Q: The target is a DUF1653 domain-containing protein from the Patescibacteria group: MKSLEIGAVYRHYKGTKVKVLFEAIQSETKEHLVIYMHLEDGIIWARPKHMFLENIILDGKEIERFEKIEQEILIKPR

The starting antibody Fv, numbered sequentially along each chain (H: heavy, L: light), is: VH: QVQLVQSGAEVKKPGASVKVSCKASGYTFLLHAIHWVRQAPGQGLEWMGYIMALADQHKYNEKFRGKATMTSDTSASTAYMELSSLRSDDTAVYYCARLGDEVGLFLYWGQGTTVTVSS VL: DIVMTQSPSTLSASVGDRVTITCKASQDVSDKLAWYQQKPGKAPKLLISDASTLLSGVPSRFSGSGSGTEFTLTISSLQPDDFATYFCQQSASEPRTFGQGTKLEIK

Structure prediction before any mutation:
Amino acid sequence: MKSLEIGAVYRHYKGTKVKVLFEAIQSETKEHLVIYMHLEDGIIWARPKHMFLENIILDGKEIERFEKIEQEILIKPR
Amino acid sequence: QVQLVQSGAEVKKPGASVKVSCKASGYTFLLHAIHWVRQAPGQGLEWMGYIMALADQHKYNEKFRGKATMTSDTSASTAYMELSSLRSDDTAVYYCARLGDEVGLFLYWGQGTTVTVSS
Amino acid sequence: DIVMTQSPSTLSASVGDRVTITCKASQDVSDKLAWYQQKPGKAPKLLISDASTLLSGVPSRFSGSGSGTEFTLTISSLQPDDFATYFCQQSASEPRTFGQGTKLEIK
Repeated sequence: MKSLEIGAVYRHYKGTKVKVLFEAIQSETKEHLVIYMHLEDGIIWARPKHMFLENIILDGKEIERFEKIEQEILIKPR
Repeated sequence: QVQLVQSGAEVKKPGASVKVSCKASGYTFLLHAIHWVRQAPGQGLEWMGYIMALADQHKYNEKFRGKATMTSDTSASTAYMELSSLRSDDTAVYYCARLGDEVGLFLYWGQGTTVTVSS
Repeated sequence: DIVMTQSPSTLSASVGDRVTITCKASQDVSDKLAWYQQKPGKAPKLLISDASTLLSGVPSRFSGSGSGTEFTLTISSLQPDDFATYFCQQSASEPRTFGQGTKLEIK
């Protein structure tokens, strides 16, 4: 199981970029959740941690549902 | 109930700057982005960008990069937008707005702040 | 940027009329199209999301349709409260962009 990096930016396989804010535990189900923000609009979402970290099959290839990316998505002002 | 209350109208000369405030209430300010939208006289609406107090994140429409600076003060539940090097074509009404929780569209709006730039 | 073009720019109509406002996108925006109403001196009010879904509290005489690049807002029987400016807005692609507006005036 891959480790989750709090504060890191990830890219969903459909192209959406998110920033992981923290983990939480769903109080009713005890499921571990990833709390993250869509960088395009600032909306906060939650998803089961195992689903956030899982690989998927796309076009016969195994890829990450959310791929950690290194660079800040902001264009540096002059 | 969600409320966004903006600072009053401003009249400025070219070359000056202006800072518009947007005080939020009725929700947890830290957890929701404040967007800025402008409307030139008799014209449509333009999305300028947002600031998200959590982690001090912000995003600018490239058209307004360098013109607008978005900041916030979480302890005052207030977002700010500063416009620099004002020109006459910066004359507009400036709105702050927040997306609805699930719709992802501008459900909550401030009353608007008119900025007039004239000699 | 996706350009949103509304027509007509101004529409004169009478109470009771059926009116239709059109919004055309320069690229496919699927159903990610919203309609806002704005009265003079007021902030915009969200009426319709996802091309056709009415927001709570919006009168049923308002309806939206379309997908892809062409969308319509219809008011089936115009009321005095409906004279305002209407804007479409796409949210399929960054940056989200608005149409230039359609001013609905009393005849």

A: Every structure and effect described here is computed, not measured.

Q: Does replacing A with L at position H:33 and H with P at H:58 enhance binding?

A: No, predicted binding falls. Neither this mutant nor the starting antibody is placed reliably on the target, so no contacts explain these CDR-H1 and CDR-H2 replacements. The start remains the parent sequence.

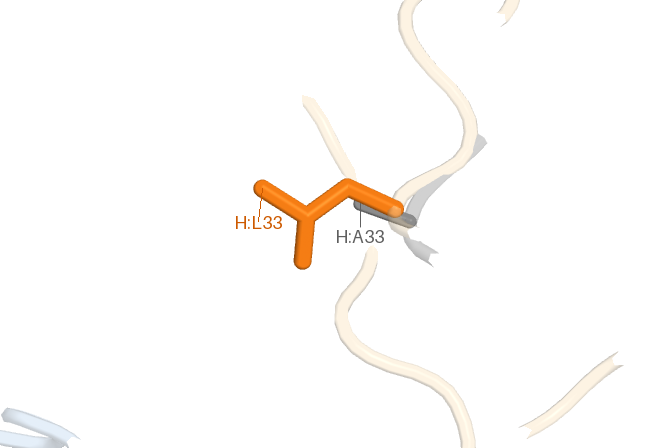
A to L at H:33, with no target residue near enough to draw; close-ups show old side chains gray, new ones orange and target residues blue. In every panel, a dashed line is a polar contact in that particular model; the text follows the consensus of the predictions, so the two can differ.

Q: Do Y to F at H:50, A to L at H:55 and E to R at L:94 reduce affinity?

A: Yes, they reduce predicted affinity. CDR-H2 loses a hydroxyl and gains bulk, and a CDR-L3 charge reverses, but their surroundings remain uncertain.

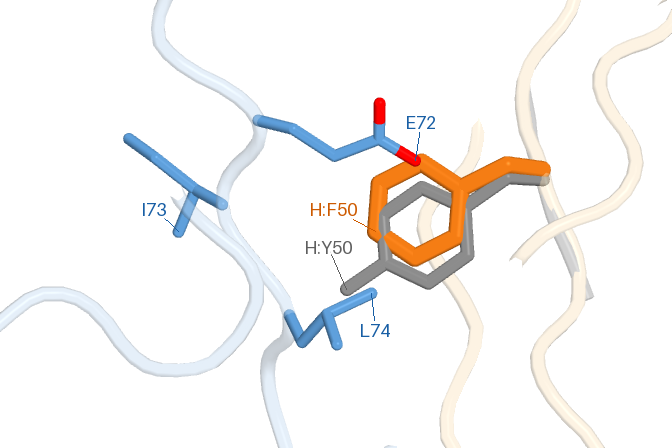
Y to F at H:50, with target E72, I73 and L74.

Q: With M to L at H:52 and E to K at L:94, does the mutant bind less well than the parent sequence?

A: Yes, less well, as modelled. A positive charge at L:94 again accompanies a loss, though it is never tested alone.

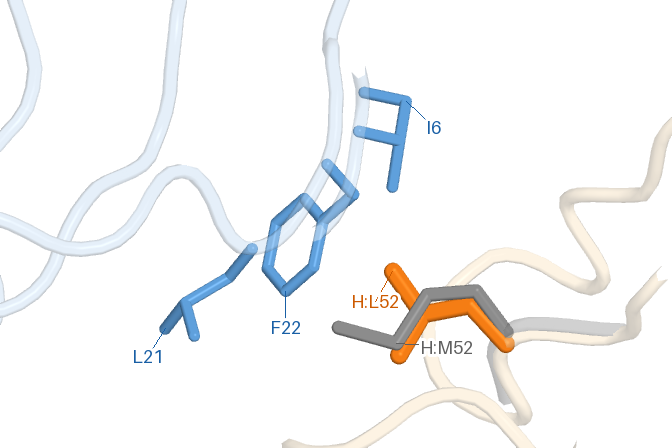
M to L at H:52, with target I6, L21 and F22.

Q: Do Y to H at H:50, L to V at H:54 and L to V at H:99 make binding less effective?

A: Yes, less effective in the prediction. All three side chains shrink, with no dependable structure to show which matters.

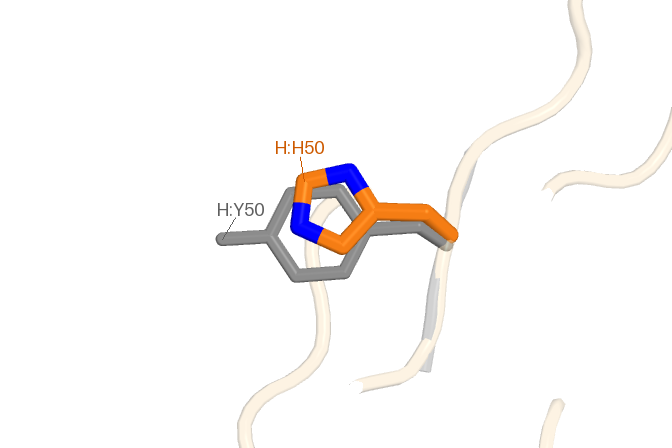
Y to H at H:50, with no target residue near enough to draw.

Q: Do A to Q at H:55 and D to M at H:101 enhance binding?

A: No, they reduce computed binding. CDR-H2 gains an amide and CDR-H3 loses a charge, but the binding mode stays unresolved.

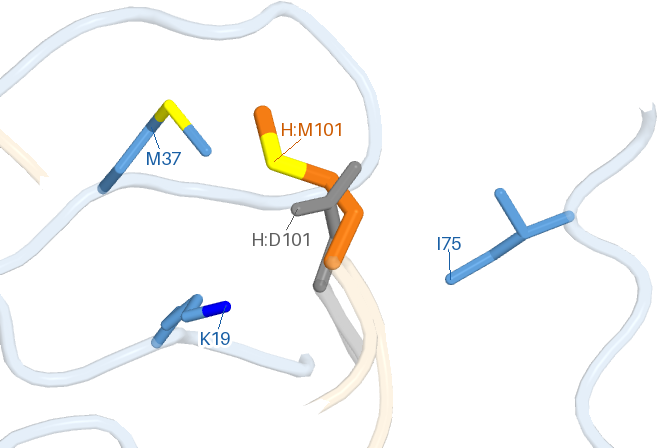
D to M at H:101, with target K19, M37 and I75.

Q: Does L to H at position H:54 reduce affinity?

A: Yes, expected affinity drops. This CDR-H2 position may prefer hydrophobic leucine to a polar ring, though no reliable contacts confirm that.

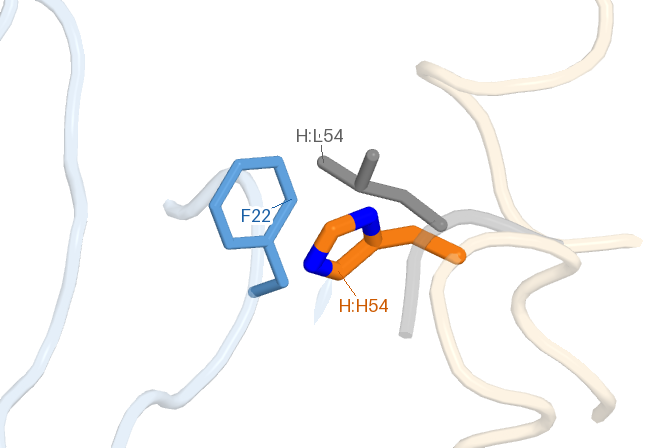
L to H at H:54, with target F22.

Q: Does the mutant with L to V at H:54 bind less well than the parent sequence?

A: Yes, it is predicted to. Valine is hydrophobic too, so leucine's length or shape may also count.

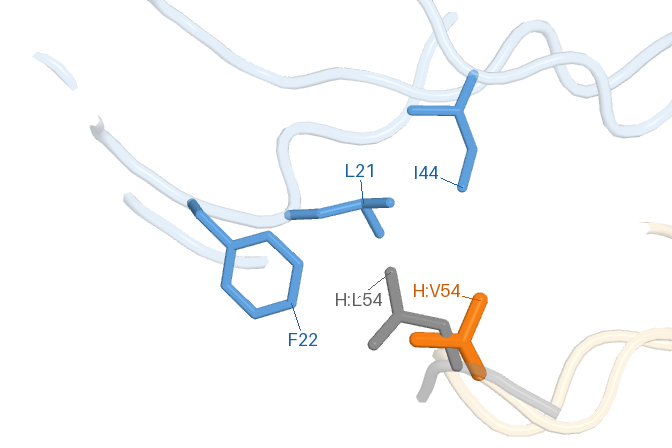
L to V at H:54, with target L21, F22 and I44.

Q: Do Y to H at H:50 and L to K at H:99 render the antibody less effective?

A: Yes, modelled binding weakens. Both positions become more polar, again without a trustworthy placement. The parent sequence is still the start.

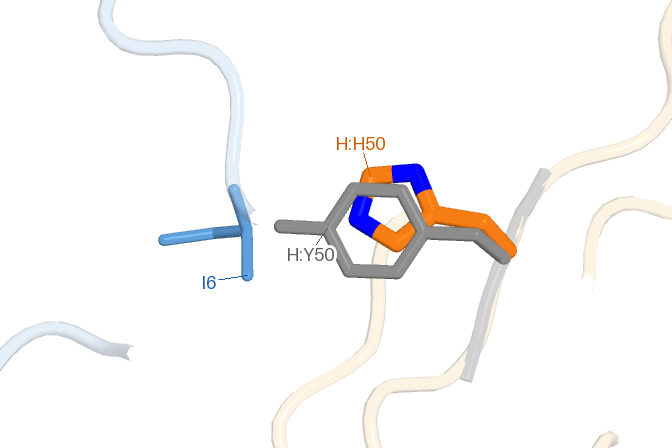
Y to H at H:50, with target I6.

Q: Do G to F at H:104 and E to S at L:94 enhance binding?

A: Yes, they enhance predicted binding, and this becomes the parent sequence. The antibody now has a defined placement: H:F104 in CDR-H3 rests against target strand residues I43 and W45, while L:S94 meets target E40. The ring plausibly covers a hydrophobic patch, and serine may relieve repulsion between glutamates. Neither replacement can take sole credit.

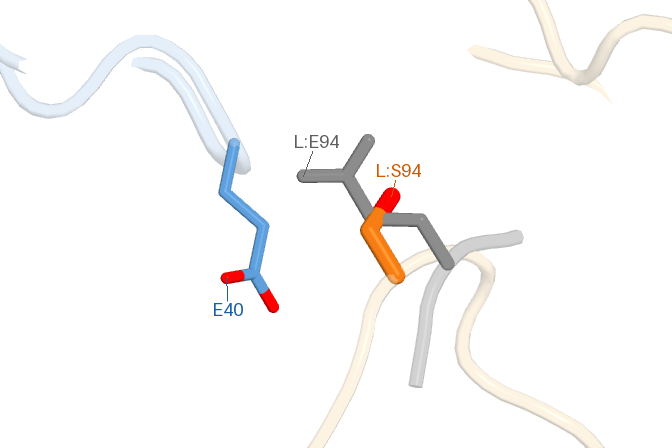
E to S at L:94, with target E40.

Q: Does L to N at position H:99 reduce affinity?

A: Yes, computed affinity falls sharply. H:L99 in CDR-H3 sits against target D41 and I43, whereas the mutant has no convincing placement. Asparagine is similar in size but polar, which suggests that nonpolar packing matters here.

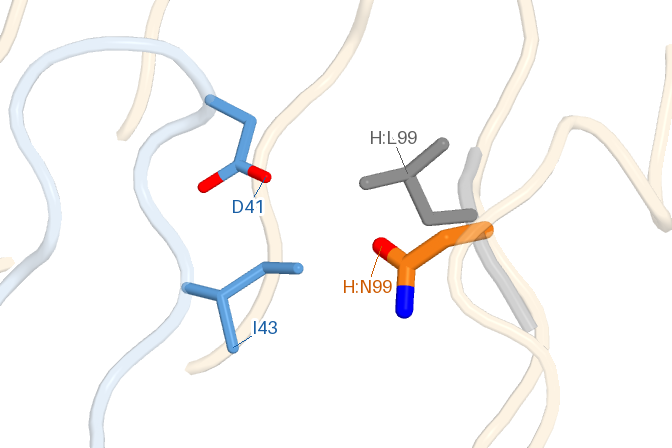
L to N at H:99, with target D41 and I43.

Q: With M to N at H:52, D to L at H:56 and H to E at H:58, does the mutant bind less well?

A: Yes, less well in the prediction, and it docks differently. H:M52 lies against target M37 and I44; asparagine instead hydrogen-bonds to the I44 backbone, perhaps a poor exchange for hydrophobic contact. The other two positions make no consistent contact before or after, but may contribute.

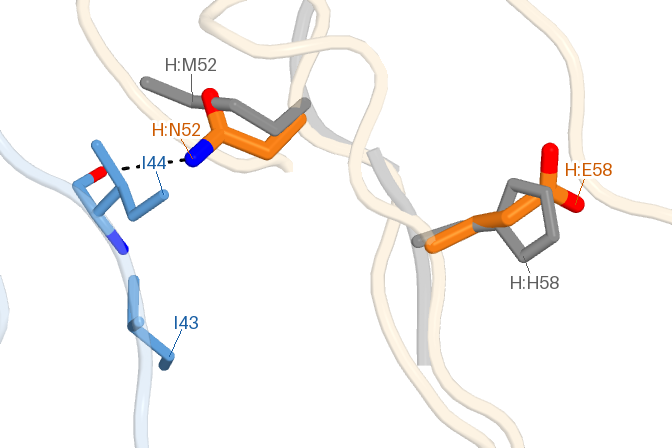
M to N at H:52 and H to E at H:58, with target I43 and I44.

Q: Do D to E at H:56 and S to Y at L:91 make binding less effective?

A: No, it is predicted to be about equally effective, so the parent sequence stays. The longer H:E56 only grazes target K76, and neither residue at L:91 steadily engages the target.

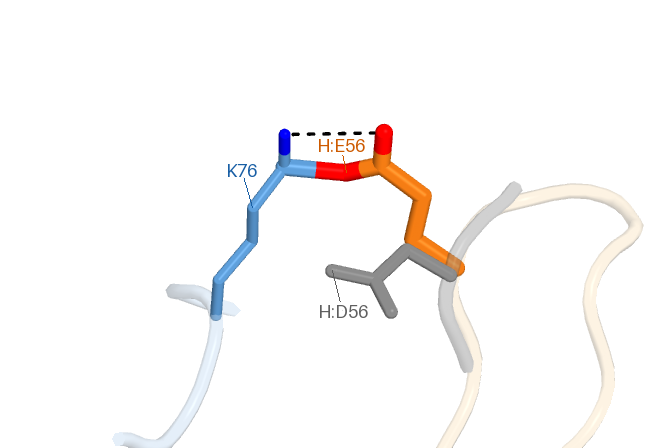
D to E at H:56, with target K76.

Q: Do L to H at H:54 and F to W at H:104 enhance binding?

A: No, they greatly reduce modelled binding, and the placement becomes uncertain. In the parent sequence, H:L54 brushes target L21 and I44, and H:F104 covers target I43 and W45. Tryptophan may be too bulky, but histidine at H:54 is already unfavorable alone in the starting antibody.

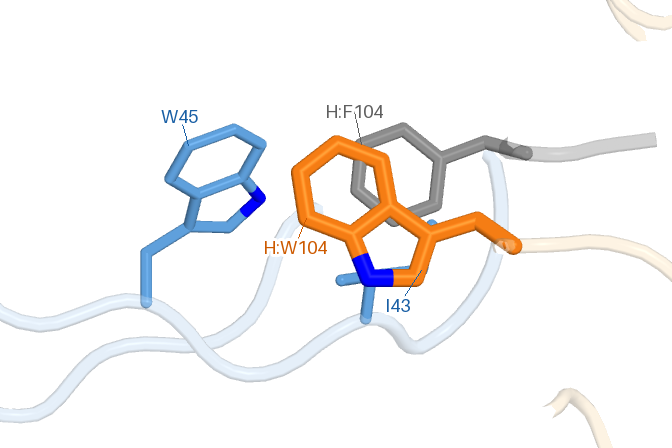
F to W at H:104, with target I43 and W45.

Q: Do M to N at H:52, A to V at H:55 and L to F at H:99 reduce affinity?

A: Yes, predicted affinity drops steeply, leaving no reliable complex. Asparagine may forfeit packing against target M37 and I44, and phenylalanine may crowd target D41 and I43. H:A55 has no stable contact to lose. The three effects cannot be separated.

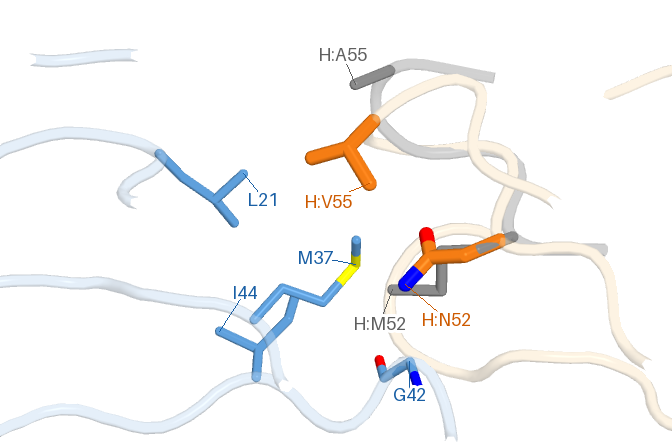
M to N at H:52 and A to V at H:55, with target L21, M37, G42 and I44.

Q: With M to L at H:52, H to T at H:58 and S to H at L:91, does the mutant bind less well?

A: No, it is predicted to bind better and becomes the parent sequence. H:L52 keeps methionine's contacts with target M37 and I44, while H:Y50 gains contact with target M37 and loses it with E40. Positions H:58 and L:91 still lack steady contacts. Less flexible leucine may suit this patch, but it is not tested alone, and its earlier pairing with H:G104 and L:K94 fares poorly.

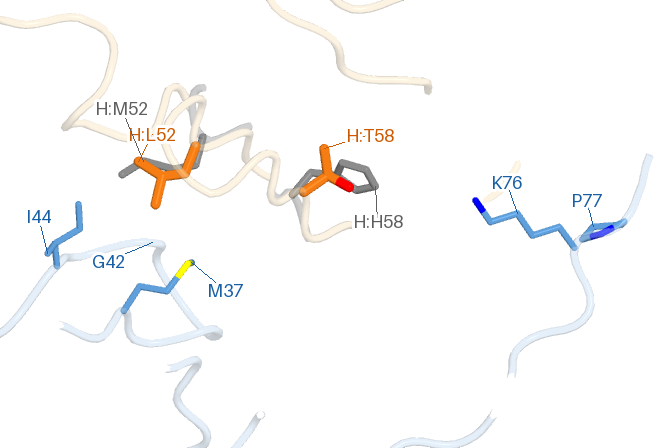
M to L at H:52 and H to T at H:58, with target M37, G42, I44, K76 and P77.

Q: Do Y to T at H:50, L to N at H:52 and A to I at H:55 render the antibody less effective?

A: Yes, far less effective as modelled, with no clear placement. H:Y50 lies across target M37, L39, D41 and G42 and hydrogen-bonds to the L39 backbone, a span threonine probably cannot match. Asparagine again puts a polar group at the position facing target M37 and I44. Isoleucine adds bulk where H:A55 skims target K19, L21 and M37. Any of these could contribute.

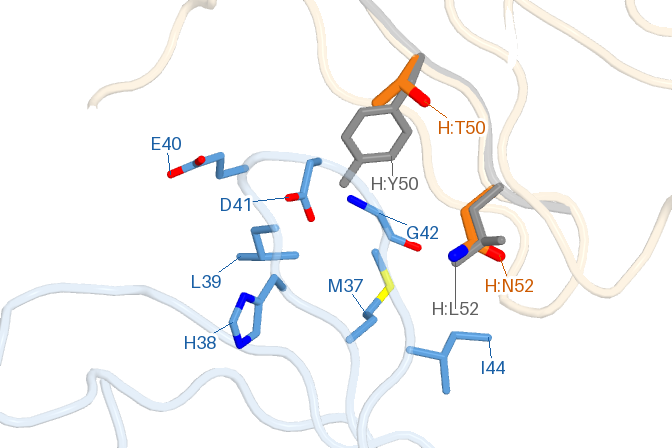
Y to T at H:50 and L to N at H:52, with target M37 through G42 and I44.

Q: Does Q to Y at position H:57 enhance binding?

A: Yes, it enhances computed binding and is carried forward. Both side chains contact target M37 and L39, but an aromatic ring likely suits these hydrophobic residues better than an amide. Elsewhere in CDR-H2, H:Y50 gains a hydrogen bond to the backbone of target G42, which H:L52 now also touches.

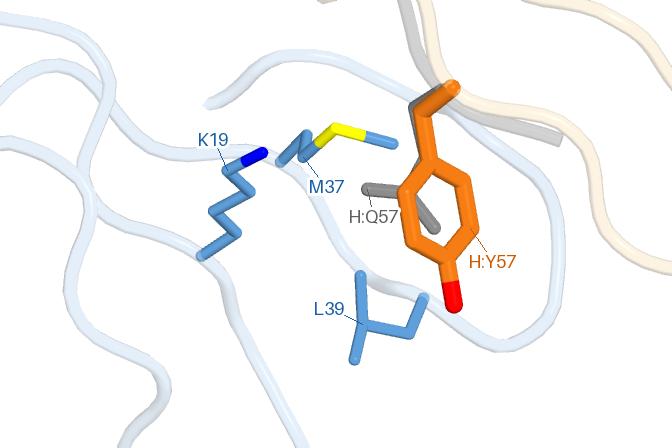
Q to Y at H:57, with target K19, M37 and L39.

Q: Does F to P at position H:104 reduce affinity?

A: No, predicted affinity stays about the same, and the parent sequence keeps phenylalanine. Proline gives up packing against target I43 and W45 for glancing contact with D41 and I43. Meanwhile L:S94 loses target E40, and L:R96 gains packing and a salt bridge with it, which may compensate.

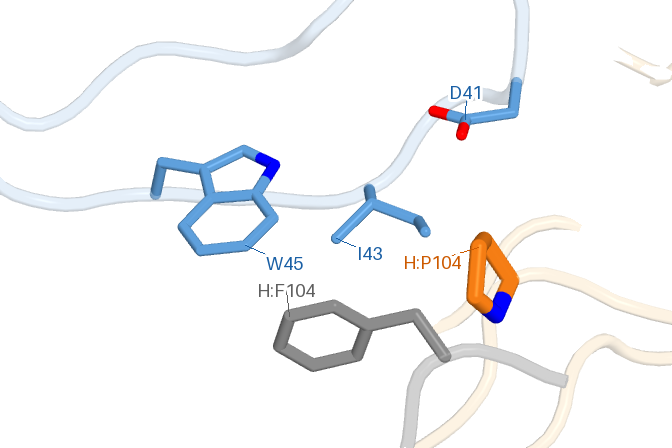
F to P at H:104, with target D41, I43 and W45.

Q: Which design is best overall?

A: The one carrying H:L52, H:Y57, H:T58, H:F104, L:H91 and L:S94. It is predicted to bind far better than the start, with moderate confidence in its interface: VH: QVQLVQSGAEVKKPGASVKVSCKASGYTFLLHAIHWVRQAPGQGLEWMGYILALADYTKYNEKFRGKATMTSDTSASTAYMELSSLRSDDTAVYYCARLGDEVFLFLYWGQGTTVTVSS VL: DIVMTQSPSTLSASVGDRVTITCKASQDVSDKLAWYQQKPGKAPKLLISDASTLLSGVPSRFSGSGSGTEFTLTISSLQPDDFATYFCQQHASSPRTFGQGTKLEIK

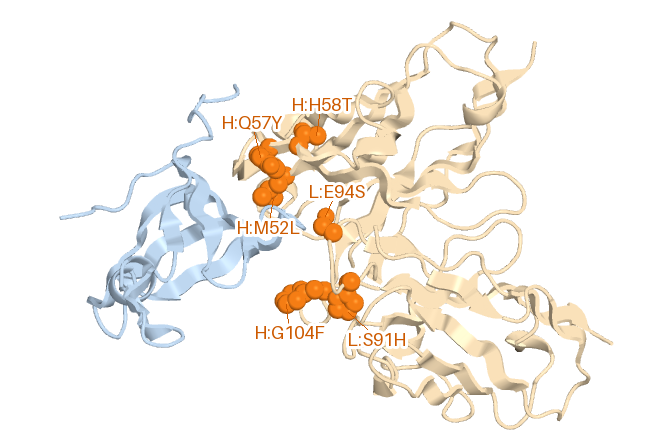
The final complex, with the target pale blue, the antibody pale orange and side chains that differ from the start as orange spheres.

Q: What does this target want from a binder?

A: The predictions favor hydrophobic cover for the target's strands and adjoining loop. In CDR-H2, H:Y50, H:L52 and H:Y57 together cover target M37, L39, G42 and I44, with H:Y50 also hydrogen-bonding to the backbone. In CDR-H3, H:L99 meets target D41 and I43, and H:F104 covers I43 and W45, although proline does about as well there.

Polar partners surround the target's charges: L:R96 forms a salt bridge with D41, H:H35 hydrogen-bonds to its backbone, H:K59 and small, neutral L:S94 contact E40, and H:D56 pairs with R78.

The predictions argue most directly against asparagine at H:99 and histidine or valine at H:54. On evidence from combined replacements only, they also discourage losing H:Y50, asparagine at H:52, tryptophan at H:104 and a charge at L:94.